The target was the DNA translocase FtsK from an unclassified Endozoicomonas, possibly a single domain of it: TQEQEPEETELSKLEEARQLIREQTPGEMISVRFVKDSLKVGYPKAKHIIKQMEQMGLIAASGKSFIVNGE

The starting binder was an antibody Fv: VH: QVQLQESGPGLVKPSETLSLTCTVSGFSISGHRWSWIRQPPGKGLEWIGYISSSGRTLFHSPLKSRVTISVDTSKNQFSLKLSSVTAADTAVYYCAKLRPFSFYELSSPRNRDYWGQGTLVTVSS VL: DIQMTQSPSSLSASVGDRVTITCRASENIGIAVAWYQQKQGKAPKLLLYAASKLDDGVPSRFSGSGSGTDYTLTISSLQPEDFATYFCQHYFDYPRTFGQGTKLEIK

Structure prediction before any mutation:
């Protein structure tokens, strides 16, 4: 049997992450730990979500942390 | 003018639950992040945690298992509960709307730092 | 957790003096540092953030500098109303932690 729908679970968590970022003020700093604890996911998942949000332009790297971009 | 005011019992017995409410006036509680900070007498400040605009909470790890923060939008209030208290929990408790530490210039009143006056809670038999 | 260590723990100075308070972070936190002033019996008041940016309404005699792990708060000409305890605080990650405080006594 194939693993169906892992992308839909990921999309659900990514949507939660978009909502989390919208709650922040543009220019605030966040970290992988912040995403992990806020979404209650493990570190590998949080790192993956961070990468996706960066690729979507929602955040930008600044050293070991990330700065929230405007809408 | 935005004002935050802590309320609740000033004396709590060991092993019981400390319960405080912050009433926010001059500003809607919805859509913002709200924090609790405490300060033992003569000592430094300790961030306890916050509740976000969507109801997500984040707590200082050593306190996490004992802390609840909640919001009541109909009363424009948010609350702190700290269970199983000991003498080490004696402190002045502050509620606050902390300035978002943004690299952008934020000169709106909505982006200012607002603190309550603080309320002393003593844990004693 | 990131720890913030302040020095000195207390100091005495005269009106008009230049005063410097330092804060060291246990790891590199860039410029993610805020400074608070707390007068006896009052809530802390934000003075600076981003290591050097003044909050609204803060007198220009207050200034800050630093990046990485070492930060300073400077009061260029001490005034009587500056008698207070000063705290640094990082916001690089959670939990937000404060330094132990520096009590500034006038006279």
């Amino acid at each position: 049997t194939q693993e169906q729908e892992p992308e839909e679970t990921e999309l659900s968590k990514l949507e939660e992450a978009r909502q989390l970022i919208r709650e922040q003020t543009p220019g605030e700093m966040i970290s992988v730990r912040f995403v992990k604890d806020s979404l209650k996911v493990g570190y590998p998942k949080a790192k993956h979500i961070i990468k996706q949000m960066e690729q979507m332009g929602l955040i930008a790297a600044s050293g070991k942390s990330f700065i929230v971009n405007g809408e | 003018q935005v004002q935050l005011q802590e309320s609740g019992p000033g004396l709590v017995k060991p092993s019981e639950t400390l319960s405080l409410t912050c009433t926010v006036s001059g500003f809607s509680i919805s859509g913002h992040r709200w924090s609790w900070i405490r300060q033992p007498p003569g000592k430094g400040l300790e961030w306890i945690g916050y509740i976000s605009s969507s109801g997500r909470t984040l707590f200082h790890s050593p306190l996490k298992s004992r802390v609840t923060i909640s919001v009541d939008t109909s009363k424009n209030q948010f609350s702190l509960k700290l269970s199983s208290v000991t003498a080490a929990d004696t402190a002045v408790y502050y509620c606050a709307k902390l300035r978002p530490f943004s690299f952008y210039e934020l000169s709106s009143p909505r982006n200012r730092d607002y603190w309550g006056q603080g309320t002393l809670v003593t844990v004693s038999s | 957790d990131i720890q913030m260590t302040q020095s000195p723990s207390s100091l005495s100075a005269s009106v008009g003096d230049r005063v410097t308070i330092t804060c060291r972070a246990s790891e590199n936190i860039g410029i993610a540092v805020a400074w608070y002033q707390q007068k006896q019996g009052k809530a802390p008041k934000l003075l600076l953030y981003a290591a050097s940016k003044l909050d609204d309404g803060v007198p220009s005699r207050f200034s800050g500098s630093g990046s990485g792990t070492d930060y300073t708060l400077t009061i260029s000409s001490l005034q009587p109303e500056d008698f207070a305890t000063y705290f640094c605080q990082h916001y690089f990650d959670y939990p937000r932690t404060f330094g132990q405080g520096t009590k500034l006594e006038i006279k």

The site comprised a helical surface (including E16, E23, R33, F34, D37 and S38), strands (including G27–M29 and S65) and adjoining loops. Binder residues carry the prefix H: or L: for heavy or light chain and are numbered sequentially; unprefixed residues are the target's. All structures and binding outcomes were computed, not measured.

## Design 1

L:G30N (CDR-L1) and L:R96Y (CDR-L3) replaced residues that had no stable hold on the target. Applied to the starting binder, the pair was predicted to favor binding, and this became the working design. L:N30 hydrogen-bonded to S62, while L:Y96 grazed F34. Removing a positive charge may also have helped, but the contributions could not be separated.

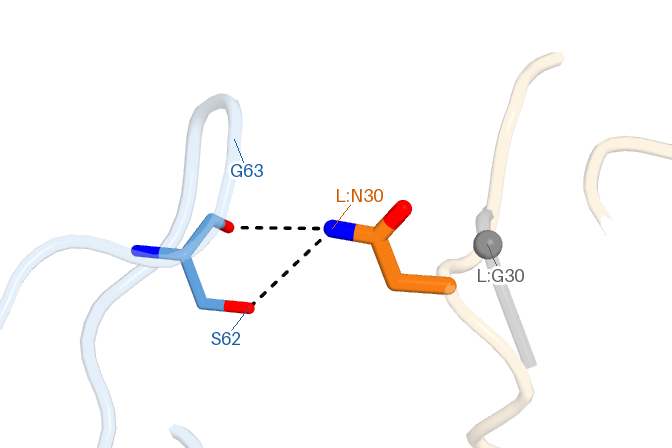
L:G30N beside S62 and G63, with the old side chain gray, the new one orange and target residues blue. Here and below, any dashes link polar atoms that lie close in one sampled model; the text counts only contacts that most of the models share.

## Design 2

L:F92Y altered a CDR-L3 ring that lay against M29, K64 and S65. It appeared beneficial to predicted binding and was carried forward. Tyrosine stayed against M29 and S65 and added hydrogen bonds to the backbone of S62, K64 and S65. A polar group probably suited this exposed stretch of main chain.

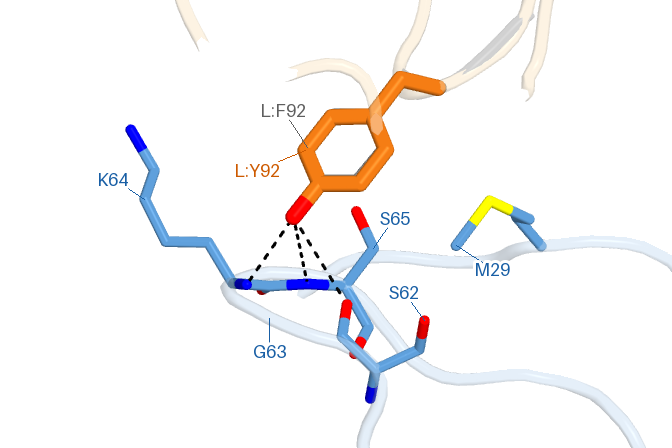
L:F92Y with M29 and S62–S65.

## Design 3

H:L58K replaced a CDR-H2 leucine resting on F34 and D37. Judged against the working design, it conferred greatly diminished predicted binding. Lysine still touched F34 but lost D37, forming no salt bridge. The patch seemed to prefer a compact hydrophobic group to a flexible, charged one.

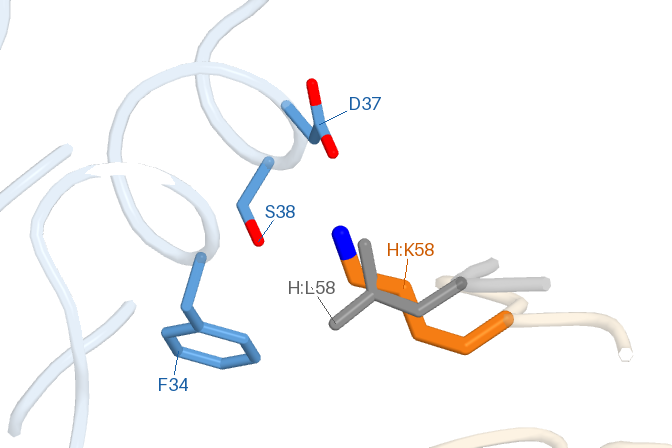
H:L58K with F34, D37 and S38.

## Design 4

H:F103A was combined with L:Y92L. H:F103 in CDR-H3 had contacted M29 and made a main-chain hydrogen bond with G27; L:Y92 had bridged M29 and the S62–S65 segment. With both introduced, the Fv became a weaker binder in the model. Alanine kept the G27 bond but lost M29, and leucine retained only M29. Either loss could have contributed.

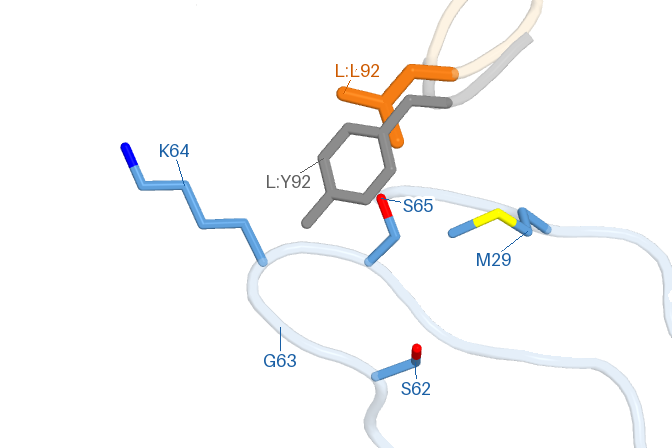
L:Y92L with M29 and S62–S65.

## Design 5

H:R33K and L:N30I replaced a CDR-H1 arginine bonded to Q24 and E28 and the asparagine bonded to S62. Compared with the working design, they produced looser predicted binding. Lysine preserved both the Q24 hydrogen bond and the E28 salt bridge, whereas isoleucine merely brushed S62. That lost bond was a plausible cause, though not isolated.

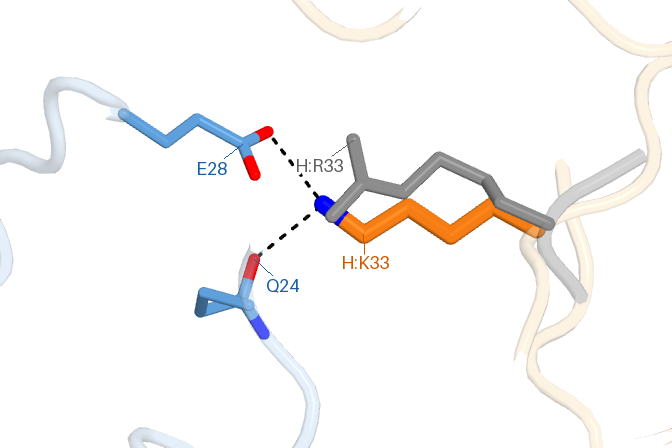
H:R33K with Q24 and E28.

## Design 6

H:R33K was next paired with L:Y92F, again changing the partner of Q24 and E28 and removing the hydroxyl facing S62–S65. The combination was predicted to disfavor binding. Lysine again kept its partners, while phenylalanine held only M29. Because designs 5 and 6 shared H:R33K, a cost from the lysine itself remained possible.

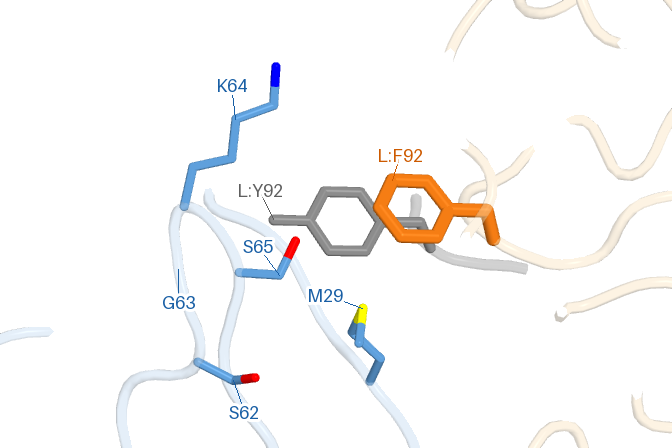
L:Y92F with M29 and S62–S65.

## Design 7

H:R56D accompanied L:Y91F. H:R56 in CDR-H2 had formed salt bridges with E16 and E23 and a hydrogen bond to the S38 backbone; L:Y91 had only skimmed M29. The pair appeared strongly detrimental to modelled binding. Aspartate lost all the arginine's bonds and just reached L20, and L:F91 made no lasting contact. Charge reversal beside an acidic helix was the likelier cause.

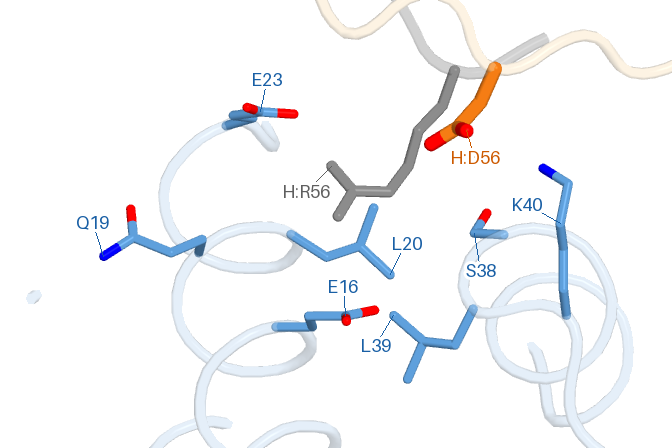
H:R56D with target residues including E16, L20, E23 and S38.

## Design 8

L:D93Y replaced a CDR-L3 aspartate that hydrogen-bonded to S31 and formed a salt bridge with the target's R33. It conferred sharply diminished predicted binding. Tyrosine leaned on S31 without either bond, and neighboring L:Y94 lost its hydrogen bond to D37. A small acid apparently complemented this basic spot better than a bulky neutral ring.

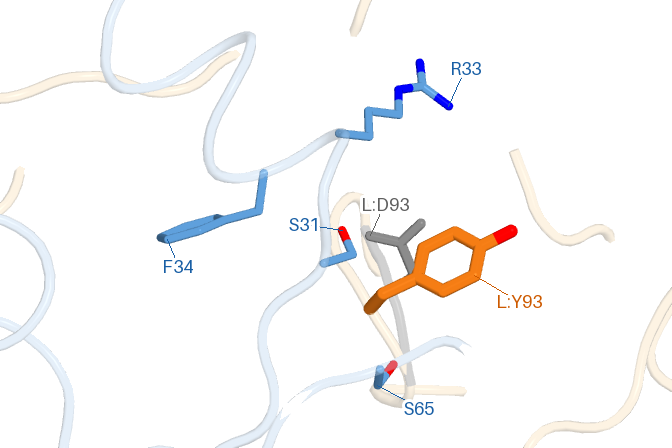
L:D93Y with the target's S31, R33, F34 and S65.

## Design 9

H:R33H and H:S54D changed the partner of Q24 and E28 and a CDR-H2 serine hydrogen-bonded to E23. Once they were introduced, the Fv was predicted to be a much weaker binder. It could not be placed reliably, leaving the new contacts unknown. On chemical grounds, the shorter, mostly neutral histidine might forfeit the salt bridge, and aspartate might repel E23.

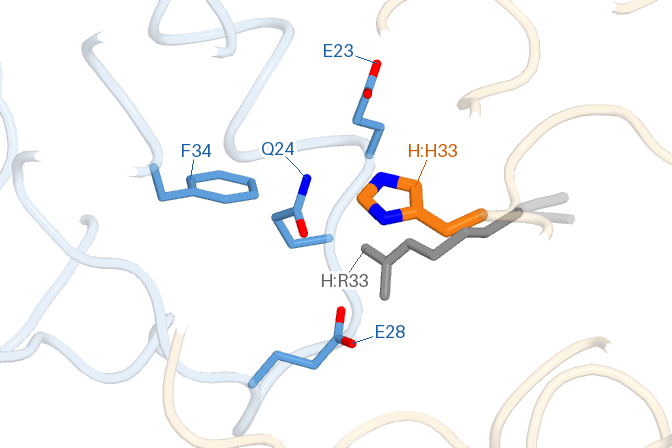
H:R33H with E23, Q24, E28 and F34, the variant overlaid on the earlier design's pose.

## Design 10

H:R56S and L:Y92L replaced the arginine spanning E16, E23 and S38 and the tyrosine along S62–S65. Together they produced far looser computed binding. Serine made only glancing contact with D37 and S38, and leucine again kept just M29. With design 7, this suggested that H:56 needed reach and positive charge, although neither design isolated it.

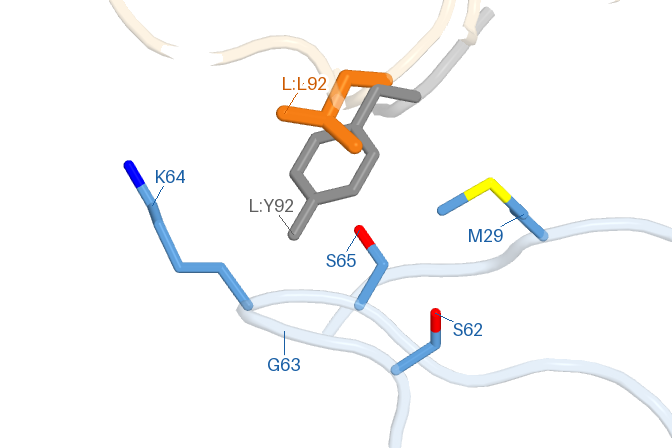
L:Y92L with M29 and S62–S65.

## Design 11

H:F103H exchanged the ring that touched M29 at the position bonded to G27. The replacement was roughly binding-neutral in the prediction and was not retained. Histidine preserved both interactions, suggesting that a more polar side chain of similar size could serve.

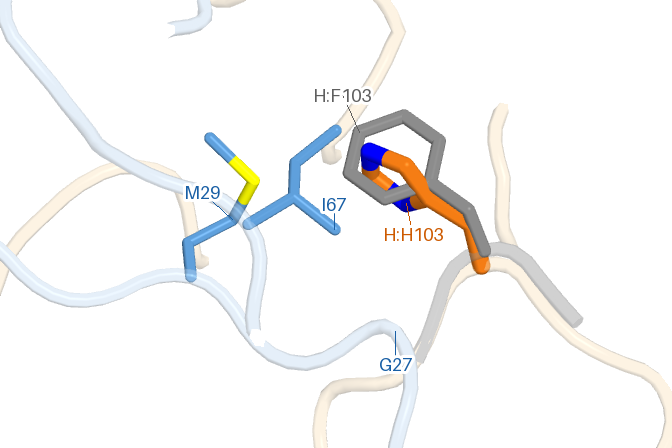
H:F103H with G27, M29 and I67.

## Design 12

H:S54E replaced the serine hydrogen-bonded to E23. It appeared detrimental to predicted binding. Glutamate lay against E23, bringing like charges together, and the bond from H:S52 to E23 also disappeared. Repulsion was the probable explanation.

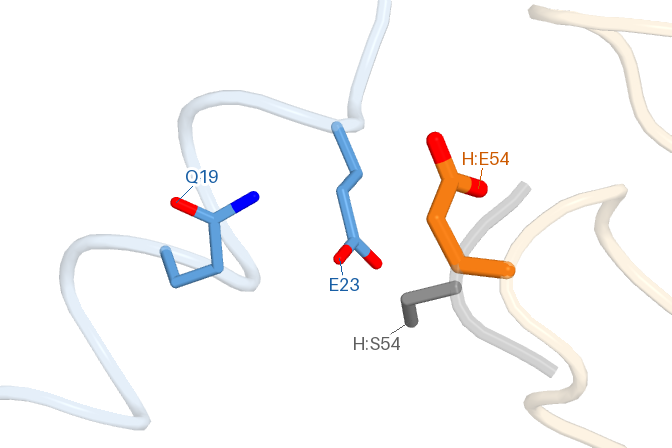
H:S54E with Q19 and E23.

## Design 13

H:S54H and H:F103S altered the serine facing E23 and the phenylalanine at G27 and M29. Relative to the working design, they conferred diminished modelled binding. H:H54 still bonded to E23, although H:S52 no longer did, and H:S103 lost its hold on the target. Either crowding at E23 or lost bulk at M29 might have been responsible.

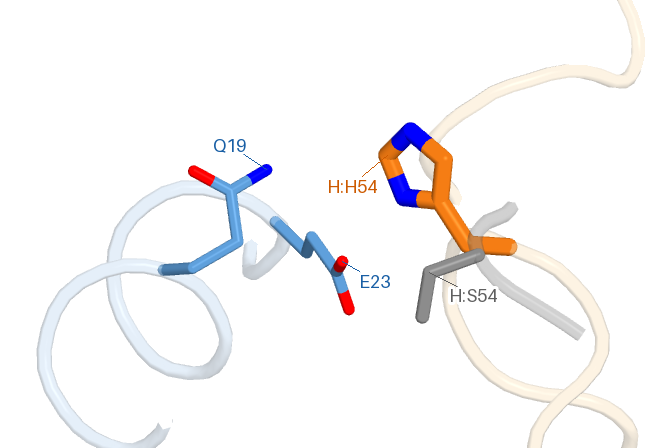
H:S54H with Q19 and E23.

## Design 14

H:S102R was combined with L:Y91K. H:S102 in CDR-H3 had bonded to the P26 backbone and lain against G27, while L:Y91 grazed M29. The Fv became a much weaker predicted binder. H:R102 and H:F101 now made main-chain bonds with G27 in place of H:F103, and L:K91 remained marginal. The larger residue may have shifted the loop's register, though the lysine could also have contributed.

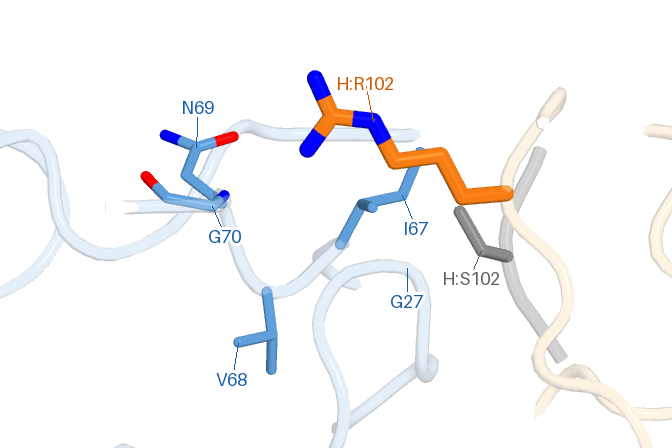
H:S102R with G27 and I67–G70, the old binder overlaid on the new pose.

## Design 15

H:Y104V replaced a CDR-H3 tyrosine lying over P26 and G27. Compared with the working design, it produced about equivalent predicted binding and was not retained. Valine scarcely reached either residue, so the ring's contact probably added little.

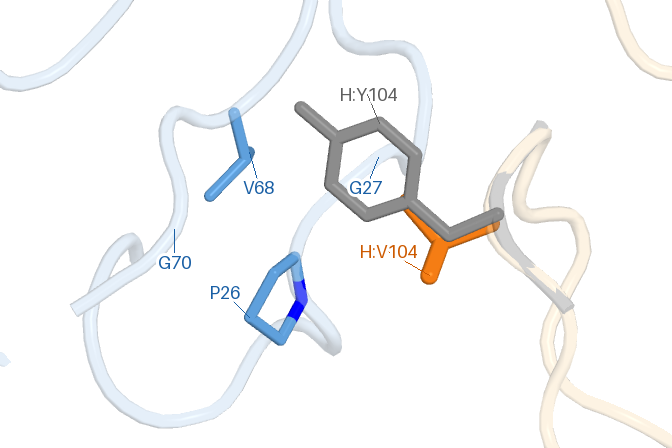
H:Y104V with P26, G27, V68 and G70.

## Design 16

H:S102Q and H:Y104A changed the serine and tyrosine that both contacted P26 and G27. The pair was predicted to disfavor binding strongly. Glutamine lost the P26 bond, paired with the G27 main chain and touched I67; alanine fell out of contact. Since H:104 had tolerated valine, enlargement at H:102 was the likelier cause, although alanine was not tested alone.

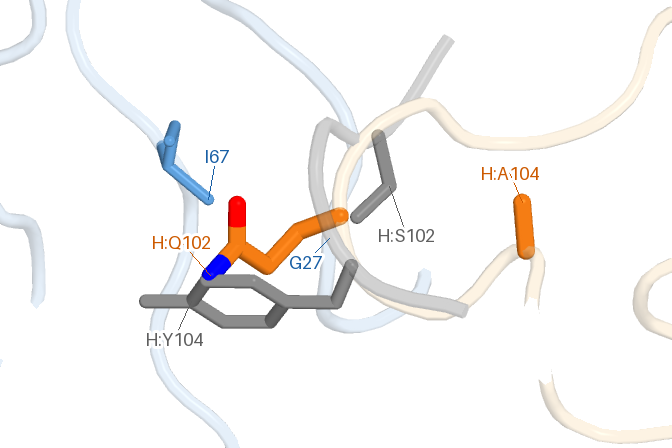
H:S102Q and H:Y104A with G27 and I67, the old binder overlaid on the new pose.

## Design 17

L:Y92N replaced the tyrosine that contacted M29 and bonded to the S62–S65 backbone. It appeared largely inconsequential for predicted binding and was not retained. Asparagine only brushed M29 and S65, and L:N30 lost its bond to S62. The contacts did not explain this tolerance, which showed that the tyrosine's hydrogen bonds were not indispensable in the model.

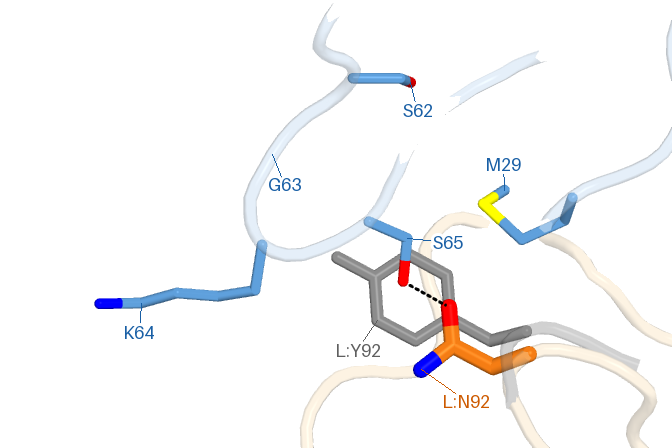
L:Y92N with M29 and S62–S65.

## Design 18

H:G31D, at a CDR-H1 position without stable target contact, accompanied H:F103L, at the position touching G27 and M29. Judged against the working design, the pair conferred improved predicted binding and was kept. Leucine maintained both interactions, and aspartate stayed clear of the target. The contacts did not account for the gain, and neither replacement could be credited alone.

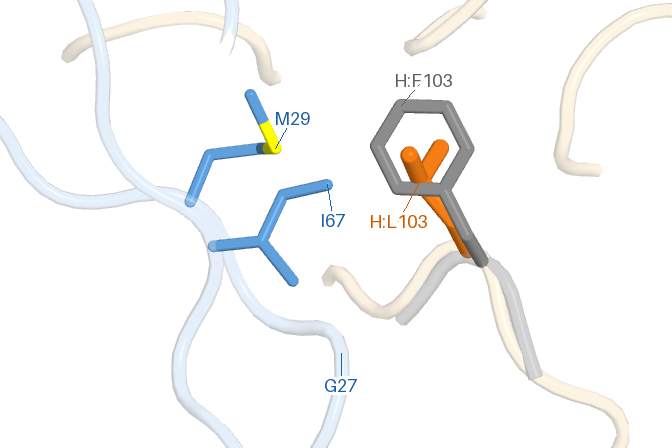
H:F103L with G27, M29 and I67.

## Final design

Design 18 was the best overall, carrying H:G31D, H:F103L, L:G30N, L:F92Y and L:R96Y. Its interface was modelled with confidence, and its predicted binding far exceeded that of the starting binder.

Its sequence was: VH: QVQLQESGPGLVKPSETLSLTCTVSGFSISDHRWSWIRQPPGKGLEWIGYISSSGRTLFHSPLKSRVTISVDTSKNQFSLKLSSVTAADTAVYYCAKLRPFSLYELSSPRNRDYWGQGTLVTVSS VL: DIQMTQSPSSLSASVGDRVTITCRASENINIAVAWYQQKQGKAPKLLLYAASKLDDGVPSRFSGSGSGTDYTLTISSLQPEDFATYFCQHYYDYPYTFGQGTKLEIK

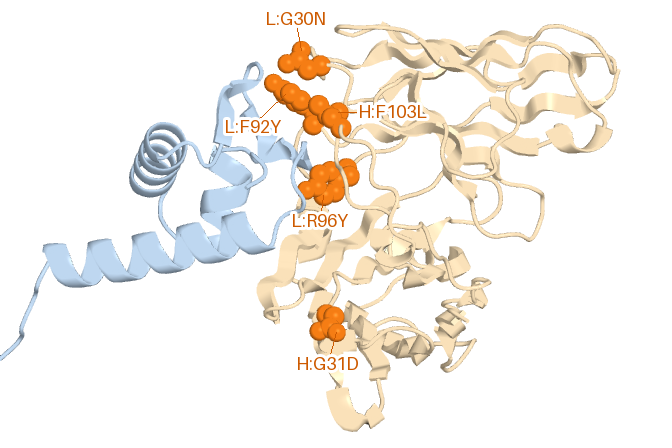
The final complex, with the target pale blue, the binder pale orange and side chains differing from the start as orange spheres.

## What the predictions favored

The clearest preferences, from single replacements, were a hydrophobic leucine at H:58 against F34 and D37, an aspartate at L:93 facing S31 and the target's R33, and serine over glutamate at H:54 beside E23. Paired replacements suggested keeping arginine at H:56 for the acidic helix and at H:33 for Q24 and E28.

Along P26–M29, the predictions favored a small serine at H:102 and enough bulk at H:103 to reach M29, whether leucine, phenylalanine or histidine. H:104 tolerated valine. Near S62–S65 they leaned toward polar groups: asparagine at L:30 and tyrosine at L:92, where asparagine did about as well.

They argued against acids facing E16 or E23, lysine on the F34 patch, loss of the negative charge opposite the target's R33 and, more tentatively, long side chains at H:102.